The target is a CENP-V/GFA domain-containing protein from Rhodobacterales, possibly one domain of a longer chain. Its site spans strands and loops, mixing acidic and basic side chains with small hydrophobic patches.

Target sequence: MALDGYCLCGACRYEIDDDAVDWQALCVCESCRRASGAPVVGWMGVARDGFRWTGDEPGRFASSPGVMRSFCPTCGTPLTFSTDKREHQIDVLAATLSDPAVFRPERVDFADEALDWHGLHISLPPSS

Starting nanobody: EVQLVESGGGLVQAGGSLRLSCVASGILVSLYNIAWYRQPPGNERDWVATIGVRNTYYADSVKGRFTVSRDNAKNTLYLQMNSLEPEDTATYYCWDELREIWGQGTLVTVSS

Backbone model:
């Protein structure tokens, strides 16, 4: 089943082909917190050839060498992450899905960086 | 500590086949993208293939000749290399994408 998503204002939109989602994870690392303003974020790793923008062109920010983060330039919603060391995939923030209830994280990345004040209990297979 | 150890390299004649292994510890290989890279003598490392959680990805130069797979019980990844050409001569590395950790590499030499 194909998926779609959009930013807060609806200007930036995307589609993901059926079976293009490779992995699903929660991330609690510092970079993700600073990029989103949230203590935890959900990512889908998506095959690049199964991902497309269908609304307005997103803004892009080169956050470090070879790394690109996209966002809506109108409302600021962060949307994707990509790296030149993994050109075959693009990572999509799952909370921006039109139906985020389909998201099924399989692991928690960088769990040792989690903040202790958010009160969330995360019970998933250990990442290592 | 995450560690990746490659093995299976050697000398092989053009047209031959070779299977490389990458044994992982400190992570479950079934949950992460792990890639194969190669470094030809005197050159930069080039991406070869990636095995994801559900998909596999190949550089155009190896499609149809190389296959990535894994054995979760052994926590091991494999690179099956068929129809080898002298241009495939390189040190082959496996790479944990998330943590950016390299193995030490295994040398493959393809003679004509």
């Amino acid at each position: 089943m194909a998926l779609d998503g959009y930013c807060l204002c609806g200007a930036c939109r995307y589609e993901i082909d059926d079976d293009a989602v490779d992995w699903q994870a929660l991330c609690v690392c510092e970079s993700c917190r600073r990029a989103s303003g949230a203590p935890v974020v959900g990512w889908m790793g998506v095959a690049r050839d199964g991902f497309r923008w269908t609304g307005d062109e997103p803004g892009r920010f080169a956050s470090s060498p070879g790394v690109m983060r996209s966002f809506c330039p109108t409302c600021g919603t962060p949307l994707t992450f990509s790296t030149d060391k993994r050109e075959h995939q693009i990572d999509v923030l799952a909370a921006t899905l039109s139906d985020p209830a389909v998201f099924r994280p399989e692991r928690v990345d960088f769990a040792d960086e989690a903040l202790d004040w958010h009160g969330l209990h995360i019970s998933l297979p250990p990442s290592s | 500590e995450v560690q990746l150890v490659e093995s299976g390299g050697g000398l092989v004649q053009a047209g031959g086949s070779l299977r490389l292994s990458c044994v992982a510890s400190g992570i479950l290989v079934s949950l992460y993208n792990i890639a194969w890279y190669r470094q030809p003598p005197g050159n930069e490392r080039d991406w070869v293939a990636t095995i994801g959680v559900r998909n596999t990805y190949y550089a155009d130069s190896v499609k149809g000749r190389f296959t990535v797979s894994r054995d979760n019980a052994k926590n091991t990844l494999y690179l099956q290399m068929n129809s080898l050409e002298p241009e495939d001569t390189a040190t082959y590395y496996c790479w944990d994408e998330l943590r950016e950790i390299w193995g030490q590499g295994t040398l493959v030499t393809v003679s004509s």

All structures and binding changes here are computed from a model of the interface, not measured. Numbering is sequential along each chain and follows no antibody scheme.

At the start, the binder's CDR2 lies against target Asp22, its CDR1 meets Arg107, and its CDR3 reaches Lys85, Arg86 and Phe110. Each variant is built on and compared with the baseline, the best design so far.

The first variant, p.Ile34Leu with p.Asn55Leu, comes out ahead in the prediction. In CDR2, Leu55 keeps the asparagine's backbone hydrogen bond to target Asp22 and adds packing against Ala20. Binder position 34 makes no steady contact either way, so the new hydrophobic contact is a plausible cause. Both substitutions enter the baseline.

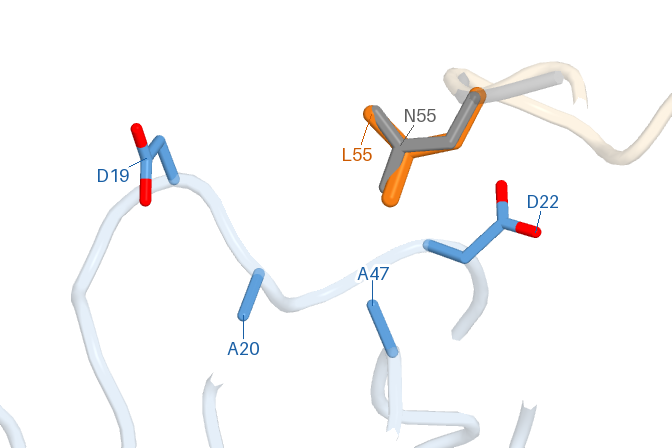
Binder p.Asn55Leu, old side chain gray and new orange, with target Ala20, Asp22 and Ala47 in blue. Here and below, any dashes link polar atoms that lie close in one sampled model; the text goes by what most predictions agree on, which may be fewer bonds.

Combining p.Arg54Ile and p.Tyr57Gly is computed to be strongly unfavorable, and the binder can no longer be placed reliably. In the baseline, Arg54 forms a salt bridge with target Glu106, while Tyr57 hydrogen-bonds to target Asp22 and Gln89 and rests against Ala47 and His88. Neither replacement offers that side-chain chemistry.

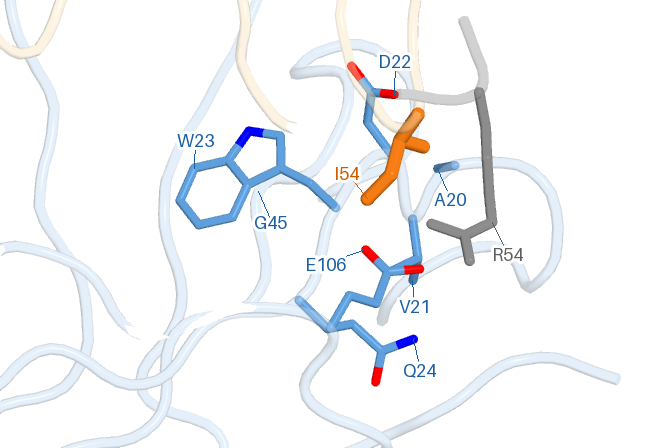
Binder p.Arg54Ile, laid onto the baseline pose, near target Asp22, Trp23 and Glu106.

With p.Asn33Thr, p.Gly52Asn and p.Leu55Tyr, the design falls far behind in the prediction, its binding mode uncertain. Binder Asn33 normally hydrogen-bonds to target Gln89, and Gly52 just grazes Asp22. Larger residues at 52 and 55 may crowd CDR2.

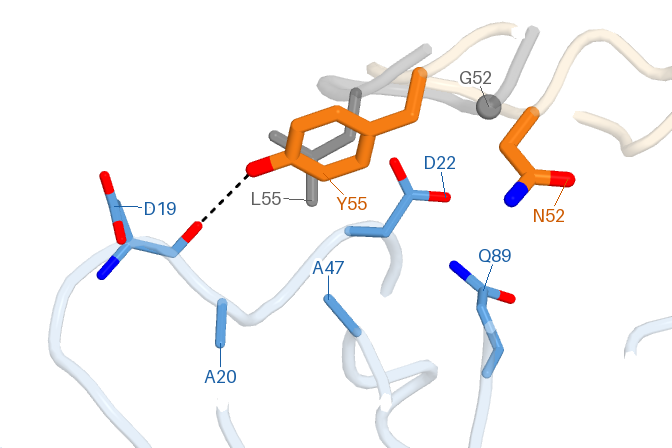
Binder p.Leu55Tyr and p.Gly52Asn with target Ala20, Asp22 and Gln89.

The set p.Tyr32Arg, p.Gly52Asn and p.Arg99Tyr is computed to be very unfavorable and yields no dependable structure. In CDR1, a positive charge replaces the ring lying against target Arg107 and Ser127, which could cause repulsion. Binder Arg99 only brushes the target's tail, while losing Gly52 is again a suspect.

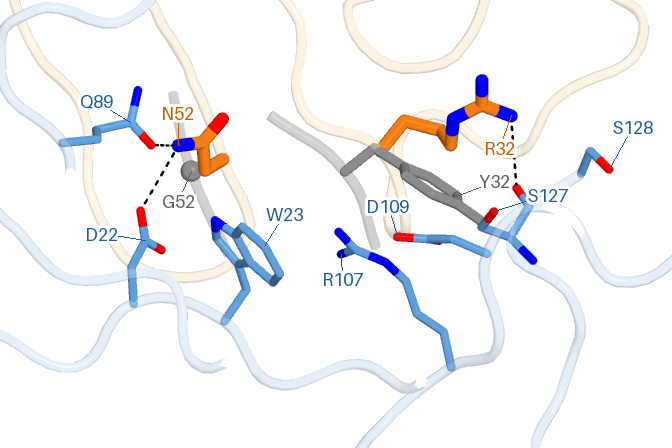
Binder p.Tyr32Arg and p.Gly52Asn with target Asp22, Arg107 and Ser127.

Pairing p.Tyr32Val with p.Tyr57Ile comes out behind in the prediction. Val32 hardly reaches target Arg107 and Ser127. Ile57 holds on to target His88 alone, having no hydroxyl for Asp22 or Gln89. New contacts between CDR1 and the target's tail apparently cannot make up for the missing tyrosines.

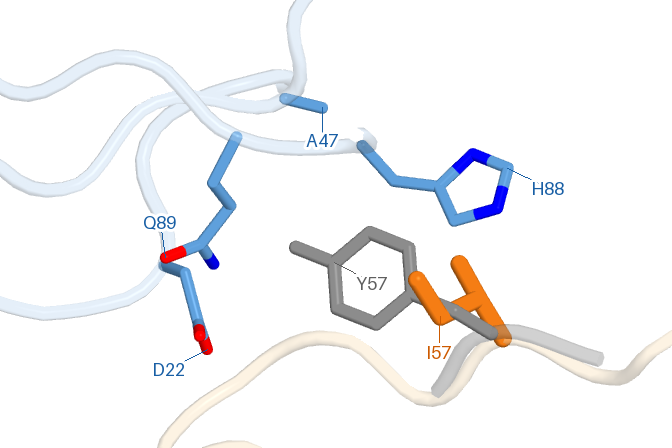
Binder p.Tyr57Ile with target Asp22, Ala47, His88 and Gln89.

Next, p.Ile27Leu, p.Tyr32Phe and p.Gly52Arg land far behind in the prediction, without a trustworthy placement. The first two are conservative changes near target Ser127. An arginine near target Asp22 might seem attractive, but its bulk may not fit where the binder has glycine.

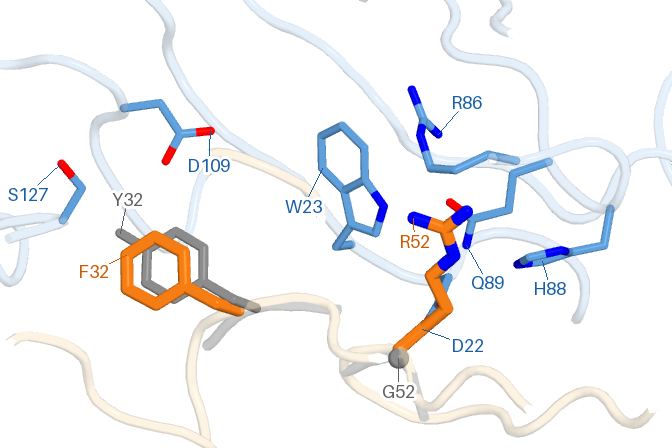
Binder p.Tyr32Phe and p.Gly52Arg, laid onto the baseline pose, near target Asp22, Gln89 and Ser127.

The variant carrying p.Ser30Arg and p.Leu55Asn is computed to be unfavorable. Binder position 30 stays off the target. Asn55 hydrogen-bonds to target Asp22 but gives up Ala20, and binder Tyr57 loses its own bond to Asp22. This reversal supports a hydrophobic residue at 55, though it is not tested alone.

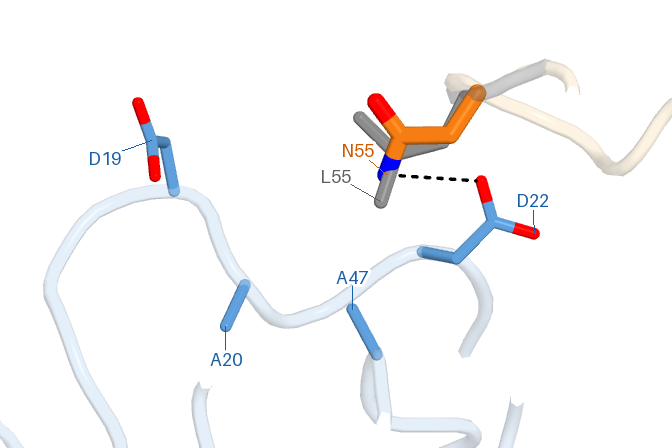
Binder p.Leu55Asn with target Ala20, Asp22 and Ala47.

Together, p.Thr50Ile and p.Leu98Ile come out far behind in the prediction. Ile50 still touches target His88, while Ile98 in CDR3 keeps Phe110 but loses Asp109. Binder Tyr57 also loses its hydrogen bonds to Asp22 and Gln89, suggesting that modest changes of shape can unsettle contacts elsewhere.

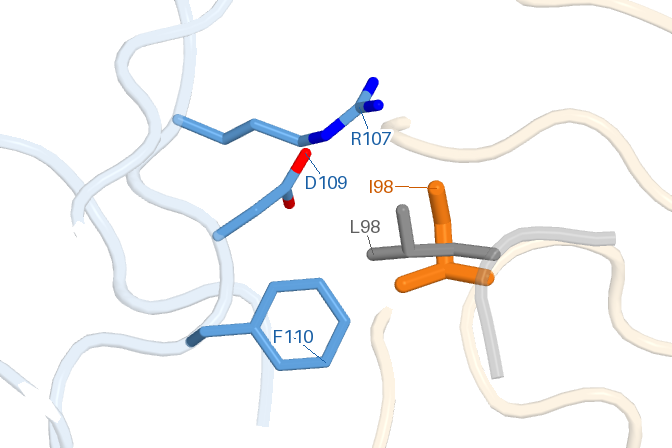
Binder p.Leu98Ile with target Arg107, Asp109 and Phe110.

Introducing p.Gly26Arg and p.Arg54Ser leaves the prediction about level, so the baseline stands. Arg26 finds no lasting partner. Ser54 gives up the salt bridge to target Glu106 but preserves the backbone hydrogen bonding with Asp22, which may be this position's more important job.

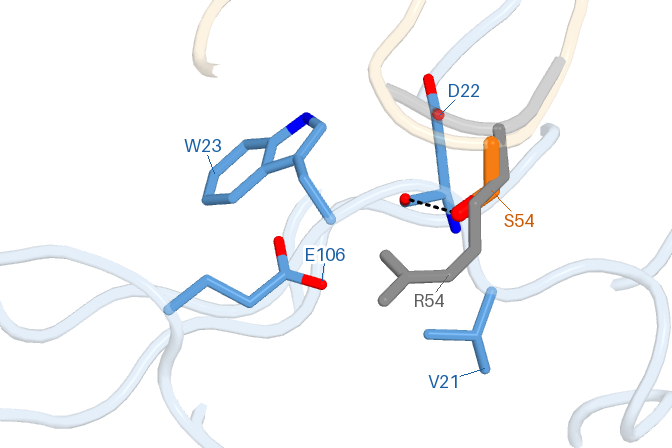
Binder p.Arg54Ser with target Asp22, Trp23 and Glu106.

The trio p.Leu28Thr, p.Thr56Ile and p.Glu100Asp is computed to be favorable and joins the baseline. In CDR3, Asp100 makes a salt bridge to target Lys85 that the glutamate lacks, perhaps because the shorter chain positions its charge better. Binder Asn33 also gains a hydrogen bond to Asp22. Positions 28 and 56 have no steady contact but could contribute indirectly.

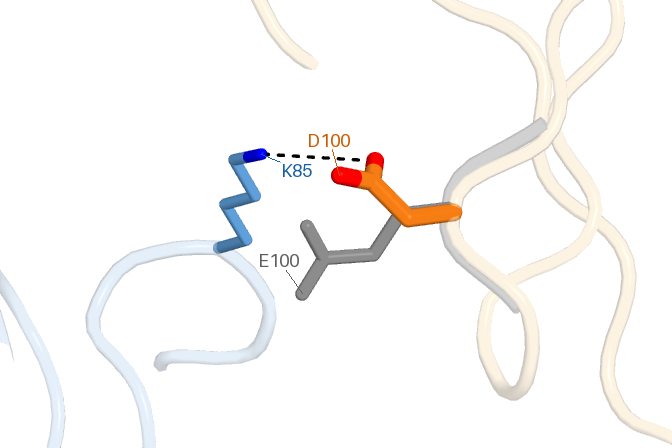
Binder p.Glu100Asp with target Lys85.

On this baseline, p.Leu55Val with p.Tyr57Arg drops far behind in the prediction. The shorter Val55 misses target Ala20. Arg57 touches only target His88, abandoning Asp22, Ala47 and Gln89. Even beside an aspartate, a positive charge seems a poor stand-in for tyrosine's ring and hydroxyl.

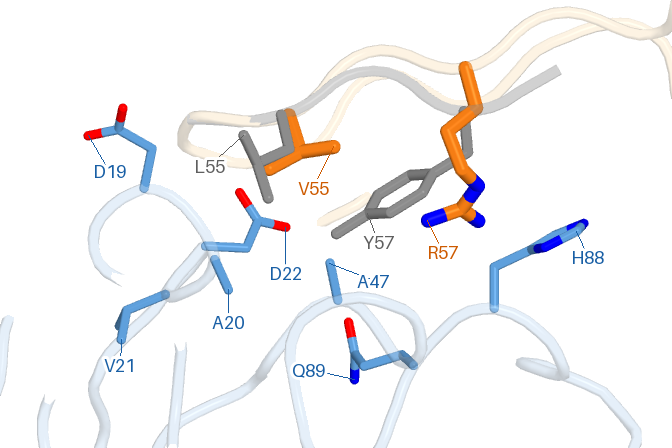
Binder p.Tyr57Arg and p.Leu55Val with target Ala20, Asp22, His88 and Gln89.

For p.Leu31Phe plus p.Tyr32Ala, the computed effect is strongly unfavorable. Phe31 retains the backbone hydrogen bond to target Arg107 and adds packing against Arg107 and Pro125. Ala32, however, loses all the tyrosine's contacts, including hydrogen bonds to the target backbone at Pro126 and Ser127, which probably outweighs that gain.

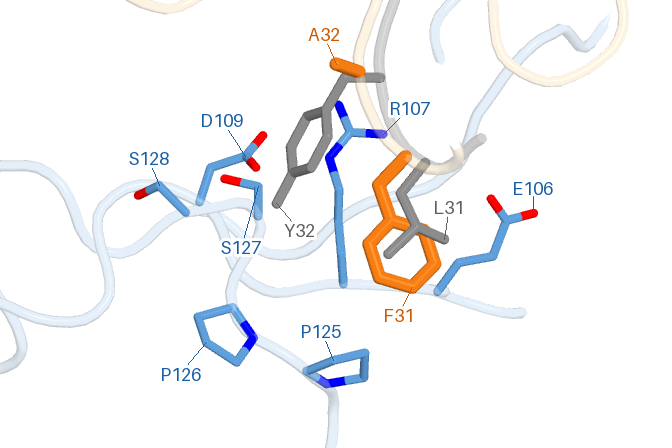
Binder p.Leu31Phe and p.Tyr32Ala with target Arg107, Pro125, Pro126 and Ser127.

A variant with p.Leu55Met and p.Trp95Tyr is computed to be roughly neutral and is not kept. Met55 preserves the leucine's contacts and also reaches target Ala47, while Tyr95 lies against target Lys85 as the tryptophan does. Both positions appear to tolerate a side chain of similar character.

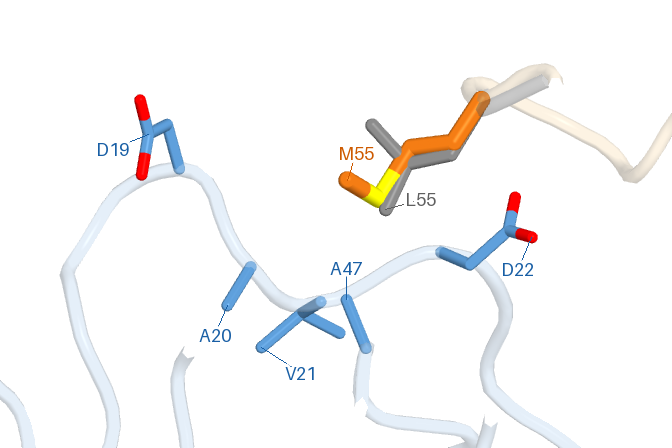
Binder p.Leu55Met with target Ala20, Asp22 and Ala47.

Making p.Asn33Tyr, p.Gly52Tyr and p.Glu97Asp puts the design far behind in the prediction, with no credible docked arrangement. Two large rings replace small residues near target Asp22, and the acid that pairs with target Arg86 is shortened. Every variant so far that replaces Gly52 loses a reliable pose, though always alongside other substitutions.

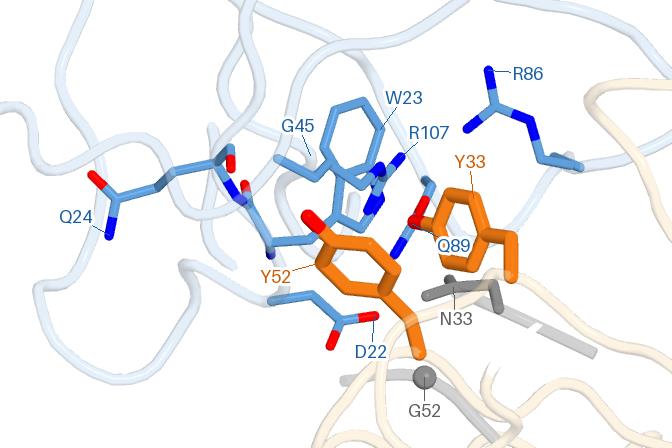
Binder p.Asn33Tyr and p.Gly52Tyr, laid onto the baseline pose, near target Asp22, Trp23 and Gln89.

The pair p.Asn33Thr and p.Trp95Lys is computed to be highly unfavorable. Thr33 loses the hydrogen bond to target Asp22, as does binder Tyr57. Lys95 scarcely meets target Lys85, where it trades a broad aromatic surface for a like charge that may repel.

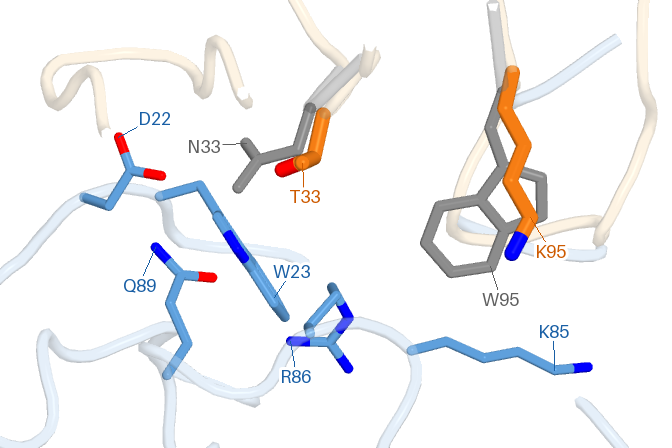
Binder p.Asn33Thr and p.Trp95Lys with target Asp22, Trp23 and Lys85.

In CDR1, p.Gly26Gln with p.Leu31Met comes out ahead in the prediction, and both are kept. Gln26 loses the glycine's faint touch on target Ser128, and Met31 makes the same backbone hydrogen bond to target Arg107 as leucine. The contacts do not explain the gain.

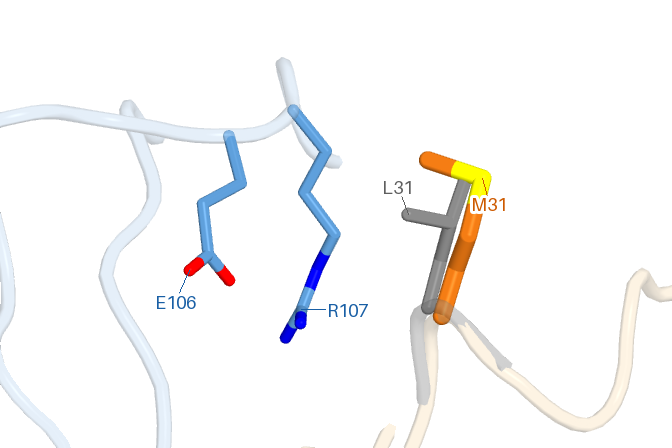
Binder p.Leu31Met with target Glu106 and Arg107.

The best design overall carries p.Gly26Gln, p.Leu28Thr, p.Leu31Met, p.Ile34Leu, p.Asn55Leu, p.Thr56Ile and p.Glu100Asp. It comes out far ahead of the start in the prediction, with a confidently modelled interface.

Final sequence: EVQLVESGGGLVQAGGSLRLSCVASQITVSMYNLAWYRQPPGNERDWVATIGVRLIYYADSVKGRFTVSRDNAKNTLYLQMNSLEPEDTATYYCWDELRDIWGQGTLVTVSS

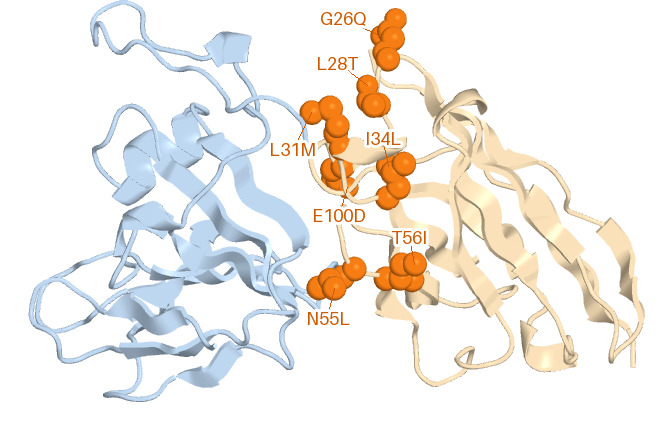
The final complex, target pale blue and binder pale orange, with side chains that differ from the start as orange spheres.

The predictions favor a binder anchored on target Asp22 by the backbone of CDR2 residues 53 to 55, with Asn33 and Tyr57 engaging Asp22 and Gln89. Binder position 55 suits leucine or methionine, hydrophobic and long enough to reach target Ala20, while the charge at 54 appears dispensable. In CDR1, they favor Tyr32 against target Arg107. In CDR3, they favor an aromatic residue at 95 and Asp100 at target Lys85, with Glu97 retained at Arg86 and Leu98 at Asp109 and Phe110.

Because the substitutions come in groups, these preferences are inferences. On that evidence, avoid replacing Gly52 or Asn33, removing the rings at 32 and 57, putting a positive charge at 95, or introducing isoleucine at both 50 and 98.